User: The target is bacterial molybdopterin-guanine dinucleotide biosynthesis protein B, and the design is an 80-residue minibinder.

Target sequence: MKVLGLAGWSGAGKTTLIEKLIPLCGADGLKVTLIKQTHHDVDIDQPGKDSWRARQAGAHEVLLASGRRWALMHERRDGAEPGLQDLLARLAPVDLVLVEGCKREVIPKLEVHRRANNQPWLYPGDAAIVAVASDMAPPGGMLRLDLNDVAAIYQFIRTTMGV

Starting design: SEEQRLVSQATRYLIDAYQEINRAPEKERKRLVVLLNKDGKELRAWPATKKDARKVAAAARKKLREKFGGRFKVTVRPRQ

Co-folded model of the target and the binder:
Amino acid sequence: MKVLGLAGWSGAGKTTLIEKLIPLCGADGLKVTLIKQTHHDVDIDQPGKDSWRARQAGAHEVLLASGRRWALMHERRDGAEPGLQDLLARLAPVDLVLVEGCKREVIPKLEVHRRANNQPWLYPGDAAIVAVASDMAPPGGMLRLDLNDVAAIYQFIRTTMGV
Amino acid sequence: SEEQRLVSQATRYLIDAYQEINRAPEKERKRLVVLLNKDGKELRAWPATKKDARKVAAAARKKLREKFGGRFKVTVRPRQ
């Protein structure tokens, strides 16, 4: 499976682009997984539910299963280390993994950039960025894809990642 | 441009080799693995340990030769 990072400042349009890319992958029969790494303290459980209460009581993990989906919730109590490689090792096999929140990772990355966001380019400081998706031209020789041309971005990903 | 797209692809193959090998802490990465065009212009560089830089460069050279012939070179130099 191939791994592509989506880099960019908050507000650049990463989530919107991901939401548009996933259906294009599906239409071509590609299985796609999203890893979103965040430093925010996020609880994806609903407070007061049995699974949430079990985690508050100290359960190491909770596996929640239904007819349509399942989720394994692992509680990180000692601050040890799910690095990206550890997360990747836990995935079922897929064709493509998209990674959001990959600033420090050395993986191939597409930078998402938007003029109105008024933030600096990331690619000068990150040699793992292979192209930018933006509504404006980057300085220098970095390949620019039109942020609004999702089909062209998708085809670039197919070609560059070999999927 | 076509040249820019080739650089994007070459960069991806070098990073693939980097991911397979280099797991050392950032402070131990005293070398750079450098992607060059055929004329010796530096295009991209990644920090690595001396040991890992040699392994990454060897793997990347093999893949880049297979995919692009002699269009790209890979070298290792001290990190400054």

How does this design sit on the target?

Expert: Mostly through its first helix. Binder Gln4 and Arg5 lie against target Leu143, and binder Ser8 and Thr11 against target Val130. Binder Arg12 reaches target Pro108, Thr160 and Met161, while binder Ile15, Tyr18 and Gln19 meet the target loop around Val106. From the binder's second strand, Arg44 and Trp46 rest on target Ala127. All structures and binding effects here are inferred by computation, not measured.

User: What does the replacement Gln4→Ser do to the binder?

Expert: Predicted affinity is lower. Gln4 hydrogen-bonds to the backbone of target Gly141 and leans on Leu143, whereas the serine candidate has no reliable placement. Serine is probably too short to make that link. The starting design remains the parent sequence, on which replacements are made.

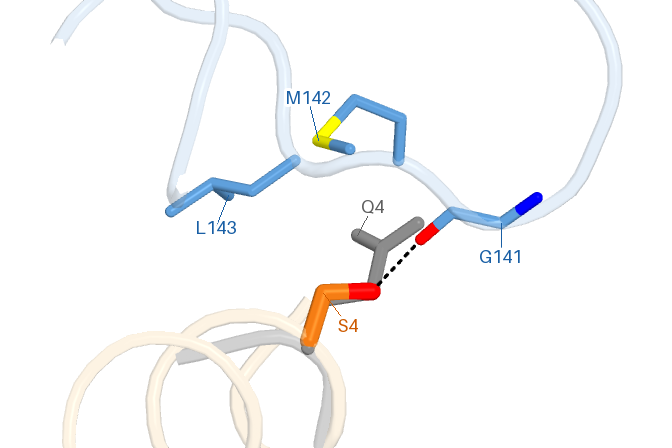
Gln4→Ser, with the old side chain gray, the new one orange, and target Gly141, Met142 and Leu143 blue. These views use one predicted model apiece and draw its polar contacts as dashes; the text goes by what most predictions agree on, which may be fewer bonds.

User: And Arg44→Met, on the second strand?

Expert: That is a large predicted loss. Arg44 rests against target Ala127, and with methionine the binding arrangement becomes uncertain. Arginine's charged, hydrogen-bonding tip may matter, but its modest contact does not explain so large an effect.

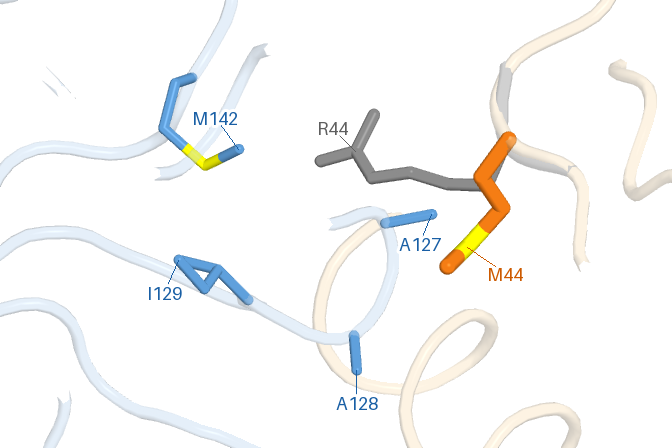
Arg44→Met, overlaid on the parent's pose, near target Ala127, Ala128 and Ile129.

User: How does Ser8→Trp fare?

Expert: It is a far poorer predicted binder. Ser8 hydrogen-bonds to the backbone of target Val130 and fits against Phe156. No dependable complex emerges with tryptophan, which suggests that its bulky rings cannot fit where the helix comes so close to the target.

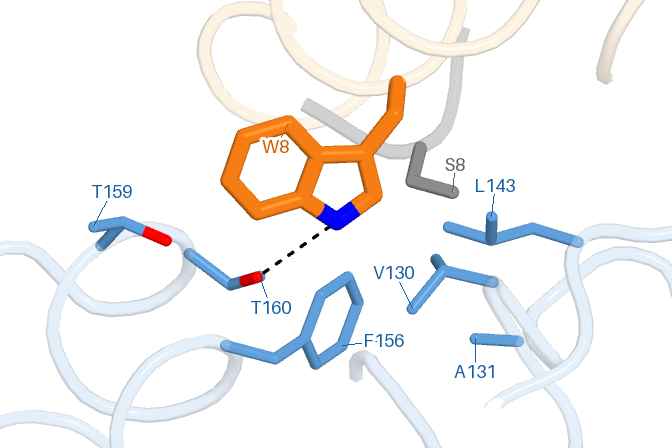
Ser8→Trp among target Val130, Leu143 and Phe156.

User: What about Arg12→Tyr?

Expert: Predicted affinity is higher, and this candidate becomes the parent sequence. Arg12 hydrogen-bonds to the backbone of target Thr160 and Met161, but brings its positive charge near target Lys2. Tyrosine gives up those bonds and lies against target Pro108, Thr160 and Met161. Elsewhere, binder Gln9 picks up target Thr160, while binder Gln19 leaves target Ile107. A neutral ring plausibly suits this largely nonpolar patch while also avoiding the repulsion.

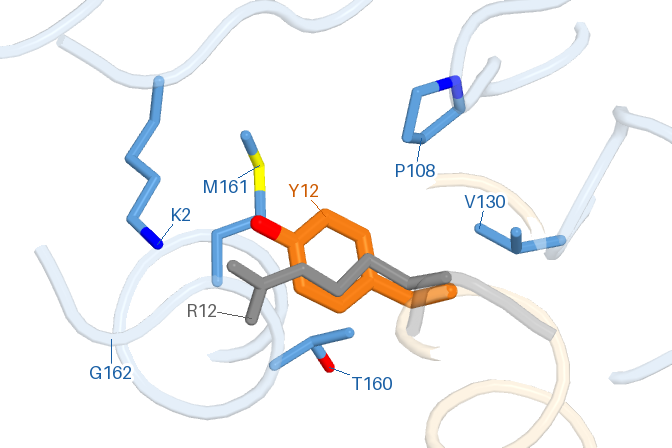
Arg12→Tyr with target Lys2, Pro108, Thr160 and Met161.

User: Does Ser1→Asn change anything?

Expert: Predicted affinity is about the same. Either residue only grazes target Leu143. Binder Arg23 gains contact with target Gln85, and binder Arg44 bonds to the backbone of target Ile129, without evident benefit. The parent keeps Ser1.

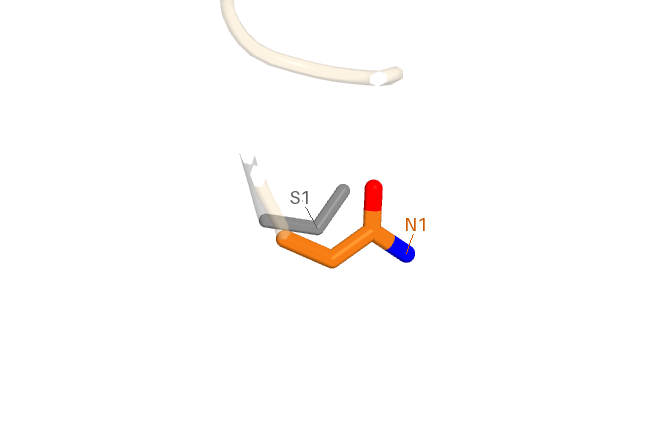
Ser1→Asn, with no target residue near enough to show.

User: What happens with Tyr18→Thr?

Expert: It is predicted to be harmless, though it is not carried forward. Tyr18 touches target Val106, while threonine finds no lasting partner. Binder Ile15 also loses target Val106, and binder Arg44 loses target Ala127. New packing of binder Ser8 on target Leu143 and binder Trp46 on target Ala128 may compensate.

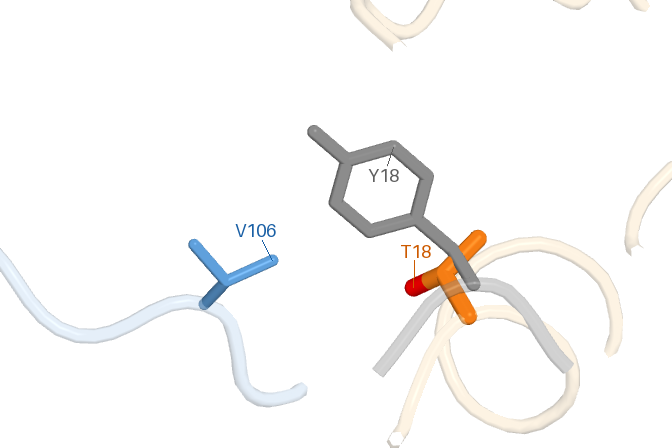
Tyr18→Thr beside target Val106.

User: And Tyr12→Glu?

Expert: Predicted affinity is much lower. The ring that covers target Pro108, Thr160 and Met161 is gone, and the candidate cannot be placed with confidence. An acid might seem a good partner for nearby target Lys2, but this patch appears to value nonpolar packing over an opposite charge.

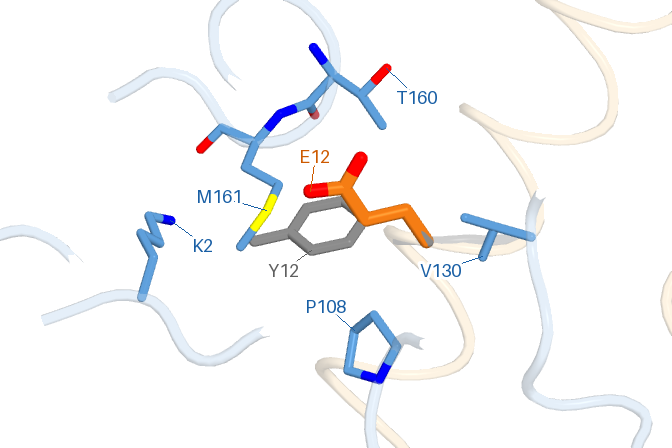
Tyr12→Glu, overlaid on the parent's pose, near target Lys2, Pro108 and Met161.

User: How about Arg23→Thr, in the loop after the first helix?

Expert: There is no clear predicted gain or loss. Arg23 only brushes target Gln85, and threonine makes no persistent contact, so little seems to be at stake. Arg23 stays.

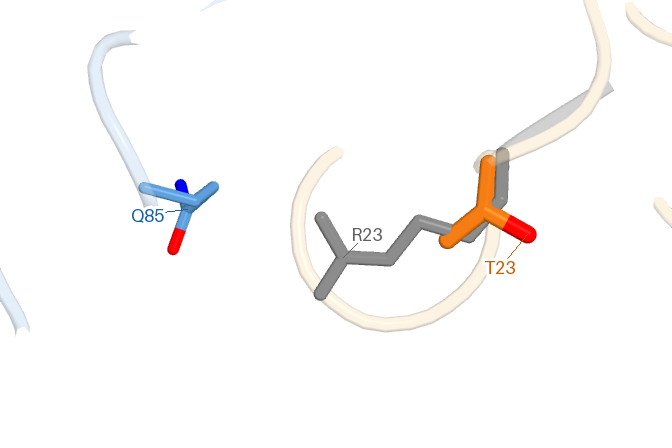
Arg23→Thr near target Gln85.

User: What does Ala45→Val do?

Expert: It is predicted to be neutral, and Ala45 stays. Both residues merely skim target Ala127. Binder Gln19 regains target Ile107 and binder Trp46 bonds to the backbone of target Ala127, while binder Ile15 and Arg44 lose their packing on target Val106 and Ala127, respectively. These shifts may cancel out.

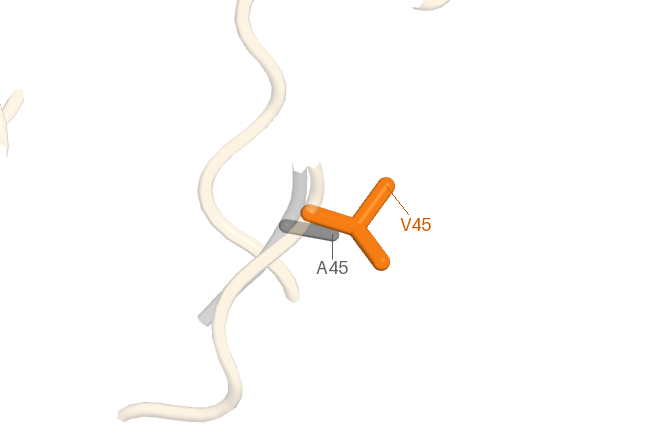
Ala45→Val, with no target residue close enough to draw.

User: And Arg23→Ser?

Expert: This is a comparable predicted binder, so the parent is unchanged. Serine drops the faint contact with target Gln85, and binder Gln19 returns to target Ile107. Together with the threonine candidate, this suggests that position 23 contributes little.

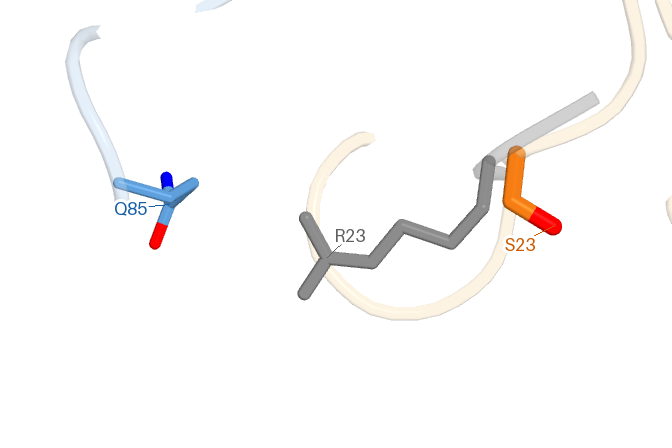
Arg23→Ser near target Gln85.

User: What comes of Trp46→Leu?

Expert: A large predicted gain, and Leu46 joins Tyr12 in the parent sequence. In the previous parent, Trp46 presses on target Val106 and Ala127, which leucine only just reaches. Binder Arg44 now hydrogen-bonds to the backbone of target Ala127, binder Gln19 meets target Ile107, and binder Ile15 leaves target Val106. Removing bulk may let the strand settle more comfortably against the target, although the contacts alone do not account for the size of the gain.

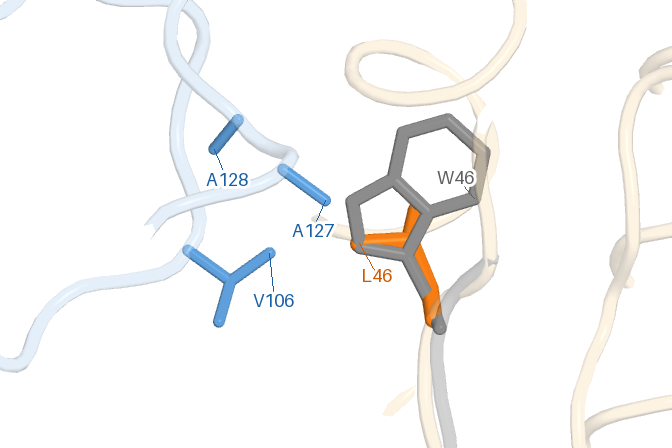
Trp46→Leu beside target Val106, Ala127 and Ala128.

User: How does Asp16→Glu compare?

Expert: Predicted affinity hardly moves, and Asp16 stays. Aspartate has no stable partner, whereas the longer glutamate forms a salt bridge with target Lys2. Binder Arg5 gains contact with target Leu143, but binder Arg44 loses its backbone bond to target Ala127. Salt bridges often add little when water competes for both charges, which may apply here.

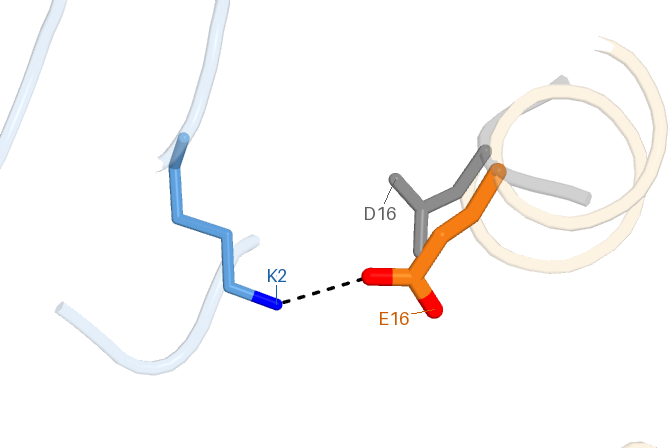
Asp16→Glu with target Lys2.

User: What about Tyr18→Met?

Expert: The replacement is predicted to be harmless, but is not kept. Methionine touches target Val106 more lightly than tyrosine does. Binder Arg29 gains packing on target Val106 and binder Leu46 on target Ala128, while binder Arg23 hydrogen-bonds to target Gln85 and binder Arg44 loses its bond to target Ala127. As with threonine, the ring at position 18 seems dispensable.

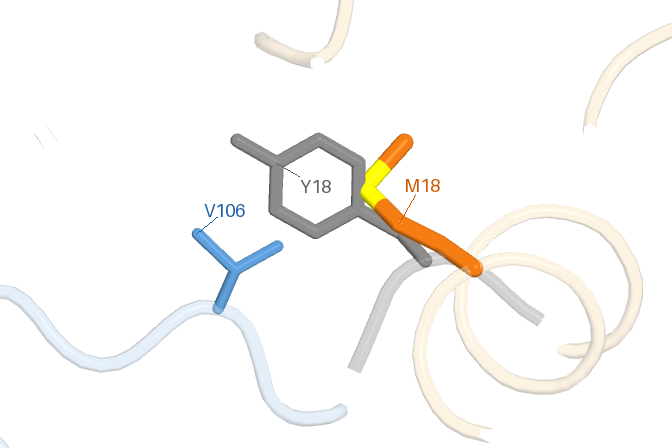
Tyr18→Met beside target Val106.

User: And Ile15→Val?

Expert: This is predicted to be helpful, and Val15 enters the parent sequence. Valine is one carbon smaller yet keeps the same target partners, Ile107, Pro108 and Ala128. Binder Arg5 gains contact with target Leu143, and binder Arg44 loses its bond to target Ala127. The smaller side chain may let the helix seat better, though the contacts give no definite explanation.

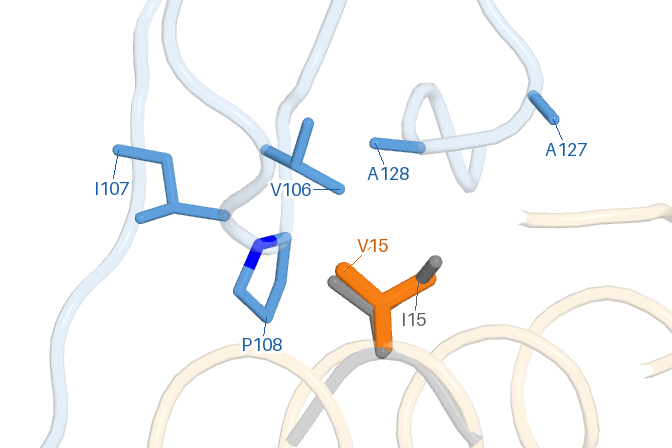
Ile15→Val among target Ile107, Pro108 and Ala128.

User: What does Ser8→Val do?

Expert: It is predicted to be very harmful. Valine keeps serine's contacts with target Leu143 and Phe156 and adds packing on Val130, but has no hydroxyl to bond to that residue's backbone. Binder Gln4 also loses its packing on target Gly141, and binder Arg5 on target Leu143. Taken with the tryptophan candidate, this points to a need for a small hydrogen-bonding residue, despite the nonpolar surroundings.

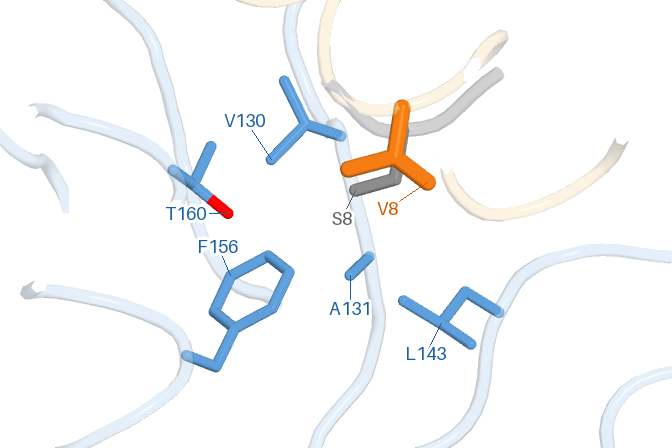
Ser8→Val among target Val130, Leu143 and Phe156.

User: How does Thr11→Gln fare?

Expert: It is a poorer predicted binder. Glutamine preserves threonine's contact with target Val130 and adds hydrogen bonds to the backbone of target Ala127 and Ile129, while binder Arg44 comes off Ala127. The new bonds may not repay the cost of stripping water from a flexible polar side chain and disturbing its neighbor.

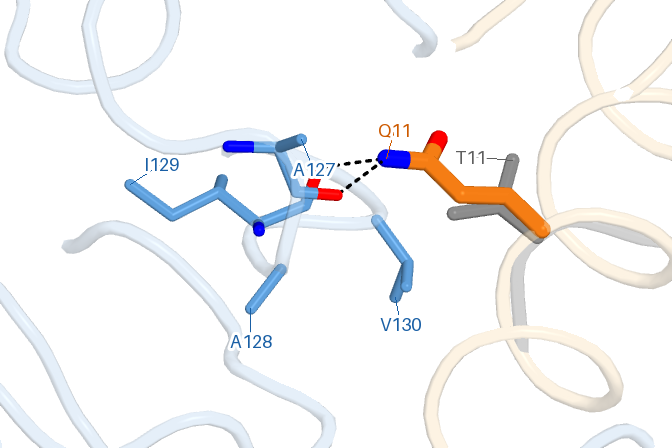
Thr11→Gln with target Ala127, Ile129 and Val130.

User: And Tyr12→Asp?

Expert: The predicted loss is large. Without the ring against target Pro108, Thr160 and Met161, no convincing bound arrangement appears. Like glutamate, aspartate probably covers too little of this surface and puts charge where it is poorly accommodated.

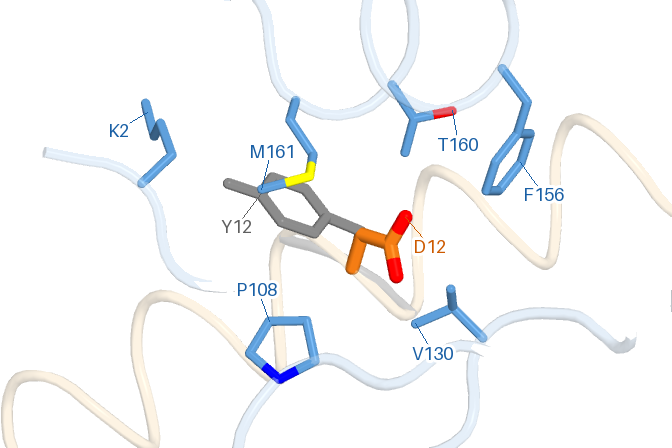
Tyr12→Asp, overlaid on the parent's pose, near target Lys2, Pro108 and Met161.

User: Which design comes out best overall?

Expert: The one carrying Arg12→Tyr + Ile15→Val + Trp46→Leu. It is a far better predicted binder than the start, with a confidently modelled interface.

Final design: SEEQRLVSQATYYLVDAYQEINRAPEKERKRLVVLLNKDGKELRALPATKKDARKVAAAARKKLREKFGGRFKVTVRPRQ

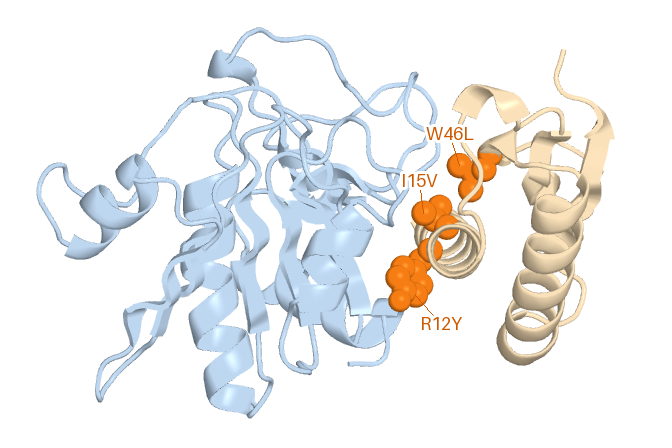
The whole final complex, with the target pale blue, the binder pale orange, and binder Tyr12, Val15 and Leu46 as orange spheres.

User: So what does this target want from a binder?

Expert: The predictions favor a closely fitted helix that combines nonpolar packing with hydrogen bonds to the target backbone. They favor glutamine at binder position 4 to reach target Gly141, a small serine at 8 to bond to target Val130, and a compact threonine at 11. Binder position 12 does best with a neutral aromatic ring over target Pro108, Thr160 and Met161, and position 15 with a small branched hydrophobe against target Ile107, Pro108 and Ala128. On the binder strand beside target Ala127, they favor arginine at 44 and leucine over tryptophan at 46.

They argue against acids at binder position 12, larger nonpolar residues at 8, serine at 4, glutamine at 11 and methionine at 44. Binder positions 1, 16, 18, 23 and 45 tolerate the replacements tried. Overall, predicted affinity seems to depend more on how well each side chain fits than on adding contacts.